# Designing a minibinder against Skp, step by step

The target is the bacterial molecular chaperone Skp.

Target sequence: MKKVVNSALLILSMLAVPFAANAADKIVVVDMQKVFEQLPQRETVAQAINAEFGDRIAEVQKMQDDLRADMEKQQRDAALMNDKQKTDLARQIEGAQADLQLKGKALDEDLRRRQGEEQNKLLMQVQQAINALAEKEQYDLIIQRGAVVFASEKTDISDKVVEALSKGK

Starting binder: PPPSSRRARKIRRFLERFRSFLPFFLFLVEANAGDPEALEGVYELFRIFMSLLYRQMFDLFFDDA

Folding the sequences together gives this model.
Amino acid sequence: MKKVVNSALLILSMLAVPFAANAADKIVVVDMQKVFEQLPQRETVAQAINAEFGDRIAEVQKMQDDLRADMEKQQRDAALMNDKQKTDLARQIEGAQADLQLKGKALDEDLRRRQGEEQNKLLMQVQQAINALAEKEQYDLIIQRGAVVFASEKTDISDKVVEALSKGK
Amino acid sequence: PPPSSRRARKIRRFLERFRSFLPFFLFLVEANAGDPEALEGVYELFRIFMSLLYRQMFDLFFDDA
């Protein structure tokens, strides 16, 4: 095979390539934190999650506030209560604590799952926008800005990524 | 509202909720001190509350300044 066997040409090409390849490559940086902070979709997602979970969050907060009030009554009014009242309040506190733990855990798990799902969707959309920009602009390498000591403003494509995602396609 | 005003309100709300929660948590620890299984539940409740408070105060996607 002539192309493979021309070892002198291949070696010369490889020895010259380190400087020439770096000079010819399109290397850009992206600040993913800036991209996520500026996405218009973040507000829509936050509103949807708040609408989905708002009532359950308020319920758990009320359960916590009610439990705190019962505990304060137990501490404040202990000398004023008979044995039945003390026992009844103690059992009410125990039941409320168990209920709060169950509902709080379920809410936390459901909220984590929903936030994770939306986070993954946004990450996929950002990746697709980056890939499309890289193909269009012929970028050879995209580095996270936090991983470099210096990058000029012209090499930072973060605003282009946000702009592409703002178009919603 | 302006970002600095919104952030200040979030921080104040976090401190208010944490301040009200701490005596409640300490009481539960004391009330269950002789029961290791119940204490495990109290520590789990603390984890759940802190996670819920964090998610309400700091948007998970945008843990911004």

All structures and binding outcomes described here come from computation rather than experiment.

## Step 1

What does F24E+E44A+L60V do to the starting binder? It underperforms in silico. The binder trades an aromatic ring for a charge in helix 1, loses a charge in helix 2 and shortens a loop side chain. Neither version can be placed reliably on Skp, so contacts cannot explain the difference.

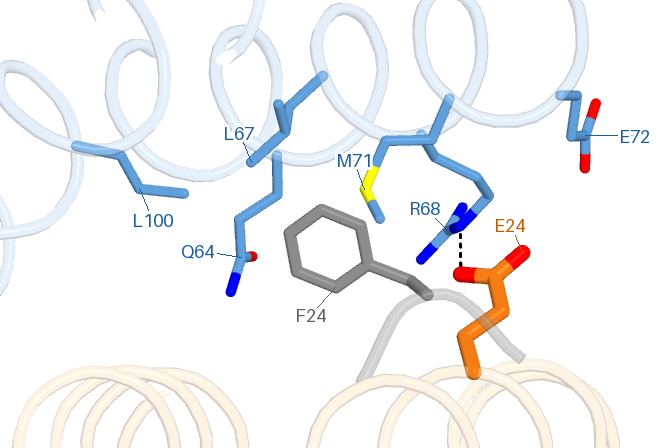
F24E with target Q64, L67, R68 and M71, showing the old side chain in gray, the new one in orange and target residues in blue. Throughout, dashed lines are the polar contacts of just the one model drawn; the text counts only contacts that most of the models share.

## Step 2

How does L28T+V42N+R55W compare with the start? In silico, it underperforms. Two hydrophobic binder residues, one in each helix, turn polar, and an arginine in helix 2 becomes a bulky tryptophan. The binding arrangement remains uncertain, as does the cause of the decline.

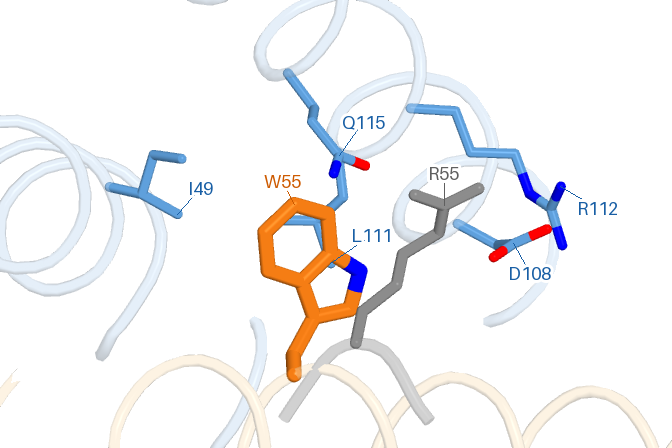
R55W with target I49, D108, L111, R112 and Q115.

## Step 3

What happens with E44L+S51W+F62Q, which makes the binder's helix 2 more hydrophobic and its tail more polar? The variant underperforms the start in silico. It finds no well-defined place on Skp, which suggests that adding greasy surface to a helix does not by itself make an interface.

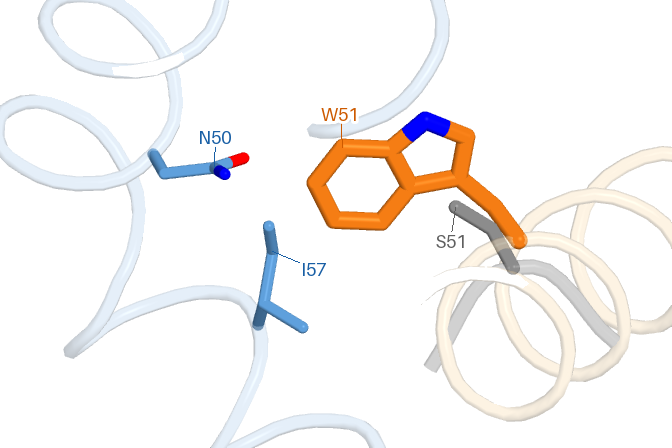
S51W with target N50 and I57, the old binder overlaid on the new pose.

## Step 4

Does P23R+R55F help or hurt? The pair underperforms in silico, and the start is kept. Removing a proline can make helix 1 more regular, and phenylalanine gives helix 2 a ring to bury, but no dependable complex emerges in which to examine either effect.

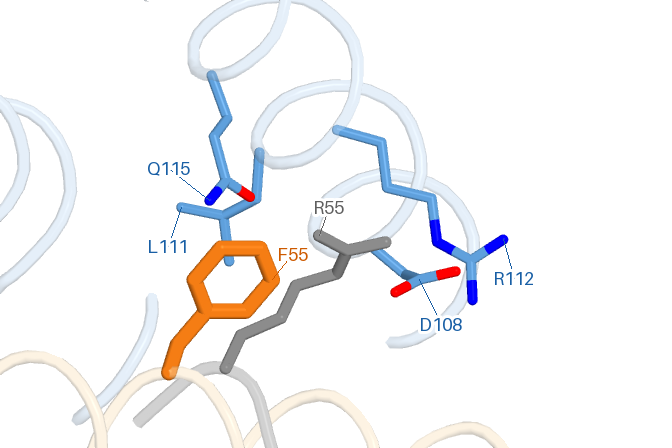
R55F with target D108, L111, R112 and Q115.

## Step 5

What comes of F49S+L52N, two polar replacements in the binder's helix 2? This design underperforms the start in silico. The positions lie about a turn apart, so the substitutions strip hydrophobic surface from one face of the helix. That may matter for folding or binding, but there are no trustworthy contacts to decide.

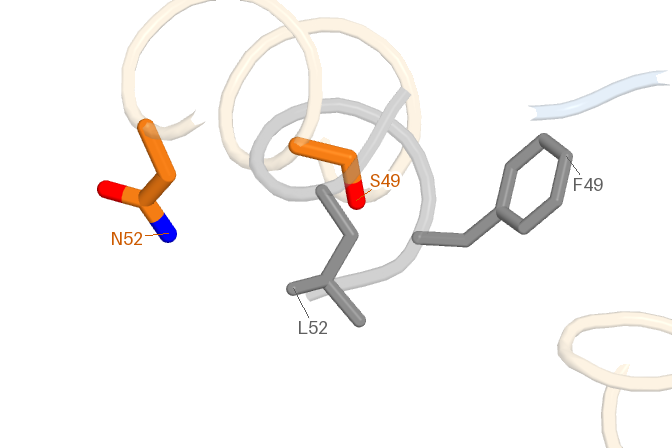
L52N and F49S, with the old binder overlaid on the new pose.

## Step 6

How does the binder fare with F21A+F24L+R55F? It outperforms the start in silico by a wide margin and becomes the best design so far.

The binder now has a well-defined position against Skp's helices. In helix 1, L24 nestles against target Q64, L67, R68 and M71, while A21 makes no lasting contact. In helix 2, F55 lies against target I49, N50 and I57, a largely hydrophobic patch that plausibly suits a ring better than a charged arginine.

R55F also appears in step 4, so it does not guarantee a gain. Smaller side chains at binder positions 21 and 24 may let the helices settle against Skp, but the credit belongs to the three substitutions together.

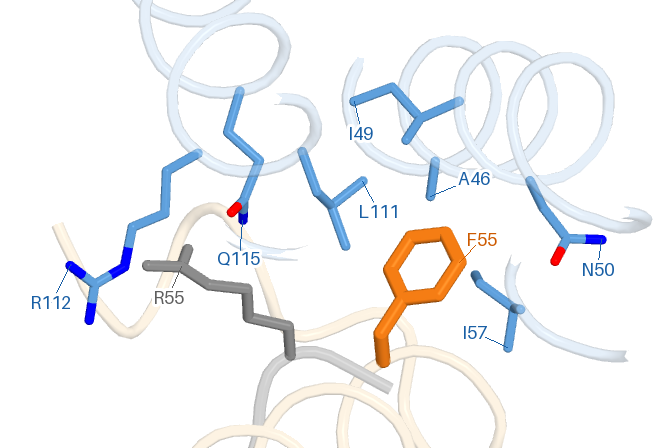
R55F with target A46, I49, N50, I57 and L111.

## Step 7

With those substitutions carried forward, what does A38Q+E44D+R47M do in helix 2? It underperforms heavily in silico, and the binder's placement becomes uncertain.

Beforehand, binder A38 only grazes target Q101, and binder E44 sits near the like-charged target D108, a mismatch that aspartate would preserve. Binder R47 forms a salt bridge with that same D108, although it also lies near target R112. Methionine cannot supply this bridge, which may be part of the cost.

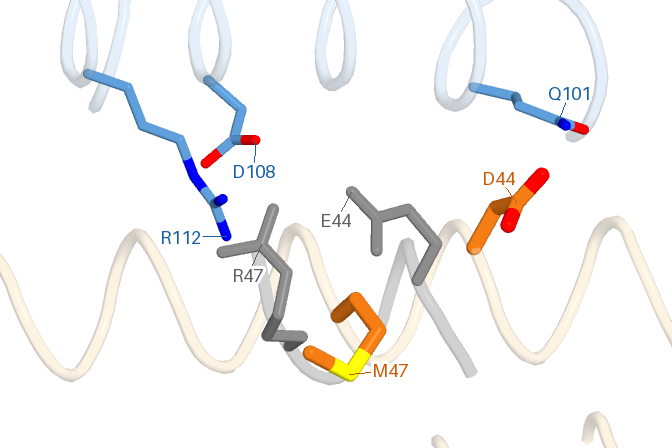
R47M and E44D with target Q101, D108 and R112.

## Step 8

Where does N32H+L52F+F61T leave the design? It underperforms the best design so far by a large margin in silico, with no clear binding arrangement.

Binder N32 has only a glancing contact with target Q97 to lose. Binder L52, however, fits against target I57 and L107, and F61 in the binder's tail rests on target Q115. A rigid ring may crowd the first of these two sites while threonine covers less of the second, though the effects cannot be separated.

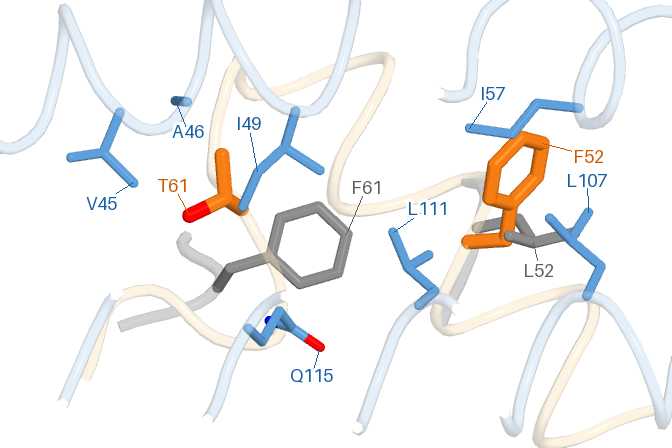
L52F and F61T with target I49, I57, L107 and Q115, the variant overlaid on the earlier pose.

## Step 9

What is the effect of R17N+L28M+D63S? In silico, the variant underperforms sharply and can no longer be positioned with confidence.

In the binder's helix 1, R17 pairs with target D65 and L28 leans on target Q97, while D63 in the tail has no regular partner. Asparagine is shorter than arginine and uncharged, so the missing salt bridge is a likely contributor. The more flexible methionine may add to the loss.

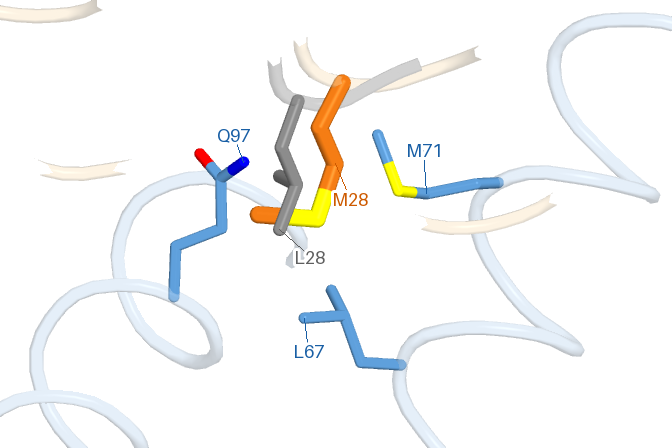
L28M with target L67, M71 and Q97.

## Step 10

What follows when P23R+S51R puts an arginine into each helix? The result greatly outperforms the best design so far in silico, and both substitutions are kept.

Binder P23 and S51 merely brush target M71 and D108, respectively. Their replacements form salt bridges, R23 with target E72 and R51 with target D108. R51 also lies against target R112 despite their shared charge, while binder R47 gives up both its bridge to D108 and its proximity to R112.

Along helix 1, binder S20 gains hydrogen bonds to target D65 and R68, and binder R17 settles against target Q61. Matching Skp's acidic residues probably helps, as may removing a helical proline. P23R is also part of the unsuccessful step 4, so any benefit it brings seems to depend on the rest of the binder.

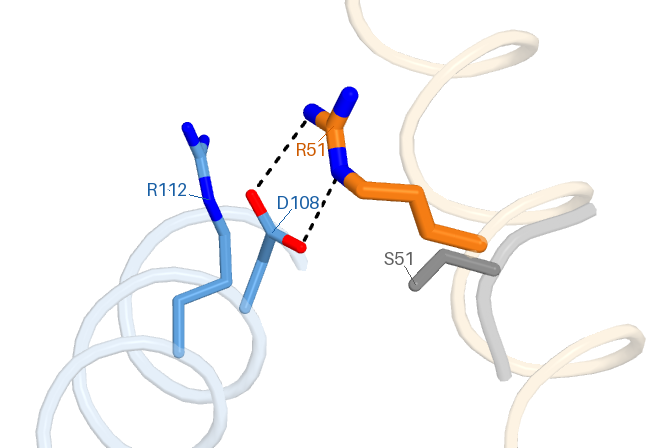
S51R with target D108 and R112.

## Step 11

Does exchanging hydrophobic side chains through L24I+F27L+L52I make a difference? This variant outperforms in silico and takes over as the best design so far.

Binder I24 keeps the leucine's contacts with target Q64, L67 and R68. Where binder F27 spreads over target M71, E72 and Q75, the smaller L27 meets only M71. Binder I52 reaches target I57 as well as L107, whereas the leucine in the preceding design contacts only L107.

Elsewhere, hydrogen bonds appear from binder R13 to target Q61 and from binder E30 to target Q75, and binder R23 comes to lie along target R68. Removing the ring may leave its polar neighbors more room, although no substitution is tested alone.

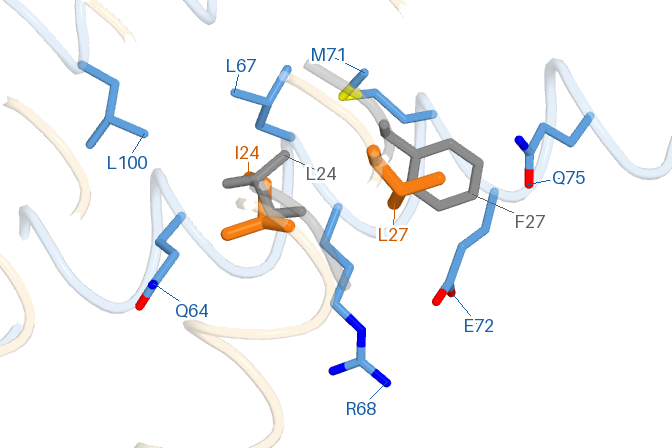
L24I and F27L with target Q64, L67, R68, M71, E72 and Q75.

## Step 12

How does the design respond to R13A+R17N+F49L? It underperforms in silico, so the substitutions are dropped.

Binder A13 cannot make the arginine's hydrogen bond to target Q61. Binder R17 bonds to the backbone of target Q61 and to Q64 and forms a salt bridge with D65, whereas N17 only skims Q61 and Q64. In helix 2, binder L49 retains target Q64 but loses L100. Binder E44 is no longer close to target D108, yet that relief apparently does not make up for the shorter reach of the new side chains.

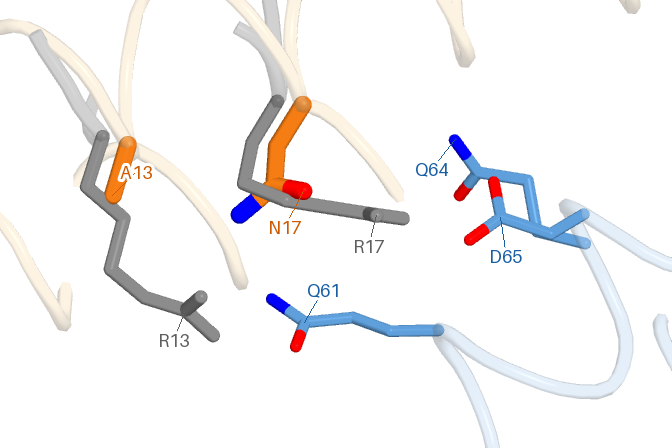
R17N and R13A with target Q61, Q64 and D65.

## Step 13

What about G41Q+Q56V+F58Q, all in helix 2? The combination underperforms severely in silico, and the binder adopts a different pose.

Binder G41 lightly touches target Q101, binder Q56 hydrogen-bonds to target Q61, and binder F58 has no stable target contact. None of their replacements engages Skp steadily. Valine cannot form the side-chain hydrogen bond, and glutamine may be too large for the glycine's place, but the rearrangement obscures the cause.

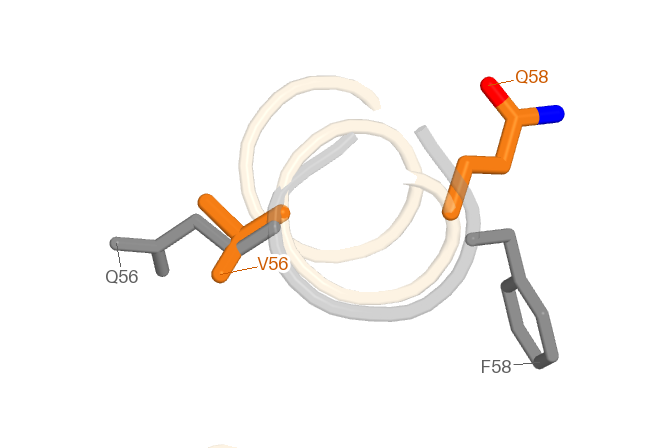
Q56V and F58Q, with the old binder overlaid on the new pose.

## Step 14

Which way does R17Q+R51Q+I52P move the design? It underperforms the best design so far by a long way in silico.

The binder shifts, and none of the new residues holds a contact. Gone are the salt bridges from binder R17 to target D65 and from binder R51 to target D108, along with the packing of binder I52 against target I57 and L107. Proline also lacks the backbone hydrogen that a helix uses for bonding, so it may distort helix 2.

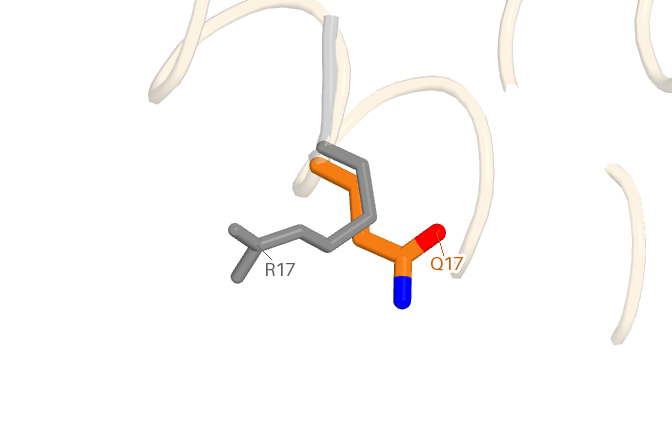
R17Q, with the old binder overlaid on the new pose.

## Step 15

What does I48F+F62Y bring? In silico, it underperforms by a large margin, leaving no reliable model of the complex.

Binder I48 in helix 2 sits against target G104, K105 and D108. Glycine lets a neighboring helix approach closely, so a larger ring here could push the two apart. Binder F62 in the tail makes only faint contact with target Q115, though an effect of tyrosine's added hydroxyl cannot be excluded.

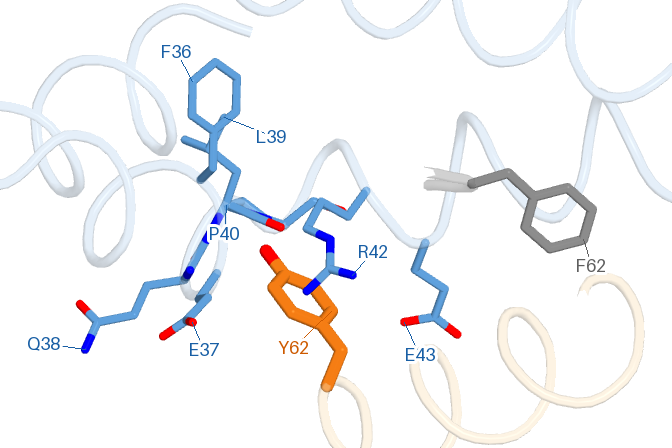
F62Y with target F36, E37, Q38, L39, P40, R42 and E43, the variant overlaid on the earlier pose.

## Step 16

How does L28Y+F49N+L60W turn out? The variant underperforms greatly in silico and loses its defined position.

Binder L28 rests against target M71 and Q97, and binder F49 against target Q64 and L100, while L60 in the tail just reaches target R42 and Q115. Tyrosine and tryptophan add bulk, and asparagine removes a hydrophobic ring. Every variant that replaces binder F49 loses ground, which hints that the ring matters, although each carries other substitutions too.

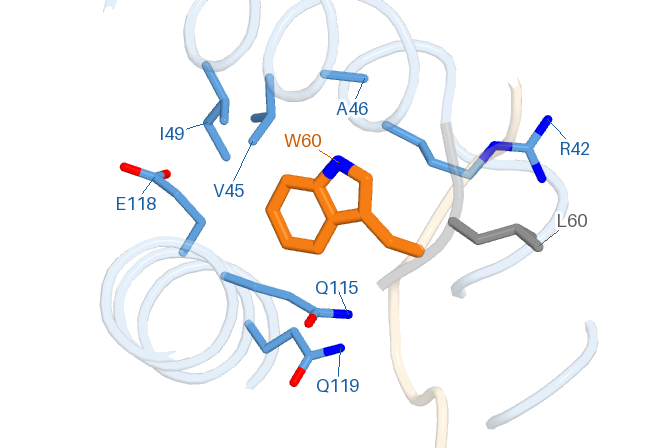
L60W with target R42, V45, A46, I49 and Q115.

## Step 17

What results from L28I+F55E+D59Q? Against the best design so far, it underperforms steeply in silico, with no convincing placement on Skp.

Binder F55 sits among target A46, I49, N50 and L111, where burying a glutamate's charge would probably be costly. The other substitutions alter binder L28, which meets target M71 and Q97, and binder D59, which meets target A46, so they may share in the loss.

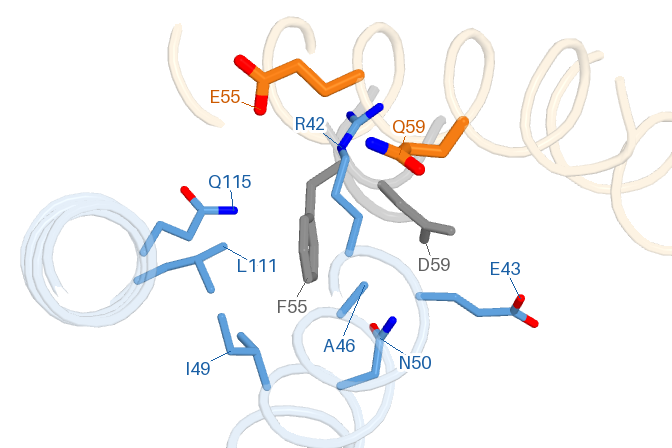
F55E and D59Q with target A46, I49, N50 and L111, the variant overlaid on the earlier pose.

## The resulting design

The best design overall comes from step 11 and carries F21A+P23R+F24I+F27L+S51R+L52I+R55F. It far outperforms the start in silico, and its interface is predicted with confidence.

Final binder: PPPSSRRARKIRRFLERFRSALRIFLLLVEANAGDPEALEGVYELFRIFMRILYFQMFDLFFDDA

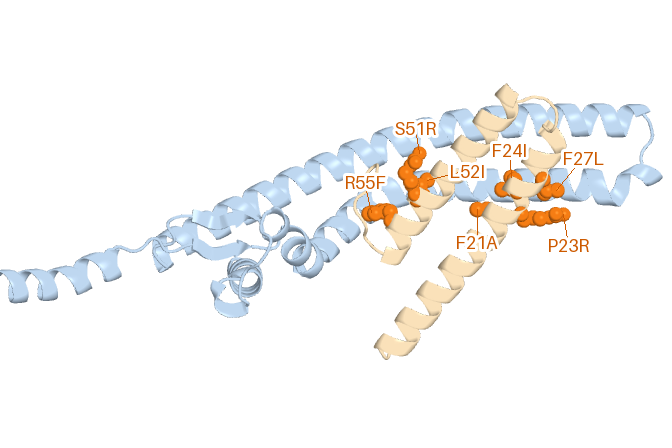
The whole final complex, with Skp in pale blue, the binder in pale orange and the side chains that differ from the start as orange spheres.

## What Skp wants from a binder

The predictions favor two helices that lay well-fitted hydrophobic side chains along Skp's helical surface. On binder helix 1, these are medium-sized aliphatic residues: I24, L27 and L28 cover the region around target L67 and M71. On helix 2, binder L45 and F49 meet target L100, binder I48 lies over target G104, and binder I52 spans target I57 and L107. The aromatic binder F55 occupies the patch formed by target A46, I49 and L111.

Around this strip, the models favor long, positive side chains that reach Skp's acids, with binder R17, R23 and R51 pairing with target D65, E72 and D108, respectively. Binder R13, S20, E30 and Q56 add hydrogen bonds, and D64 in the binder's tail forms a salt bridge with target R112.

The predictions argue against shortening or neutralizing the interface arginines, putting polar residues at binder positions 49 and 55, adding rings at 28, 48 or 52, and placing proline within helix 2. Because every step combines substitutions, these preferences are inferred from groups of changes, and any gain in binding remains a prediction.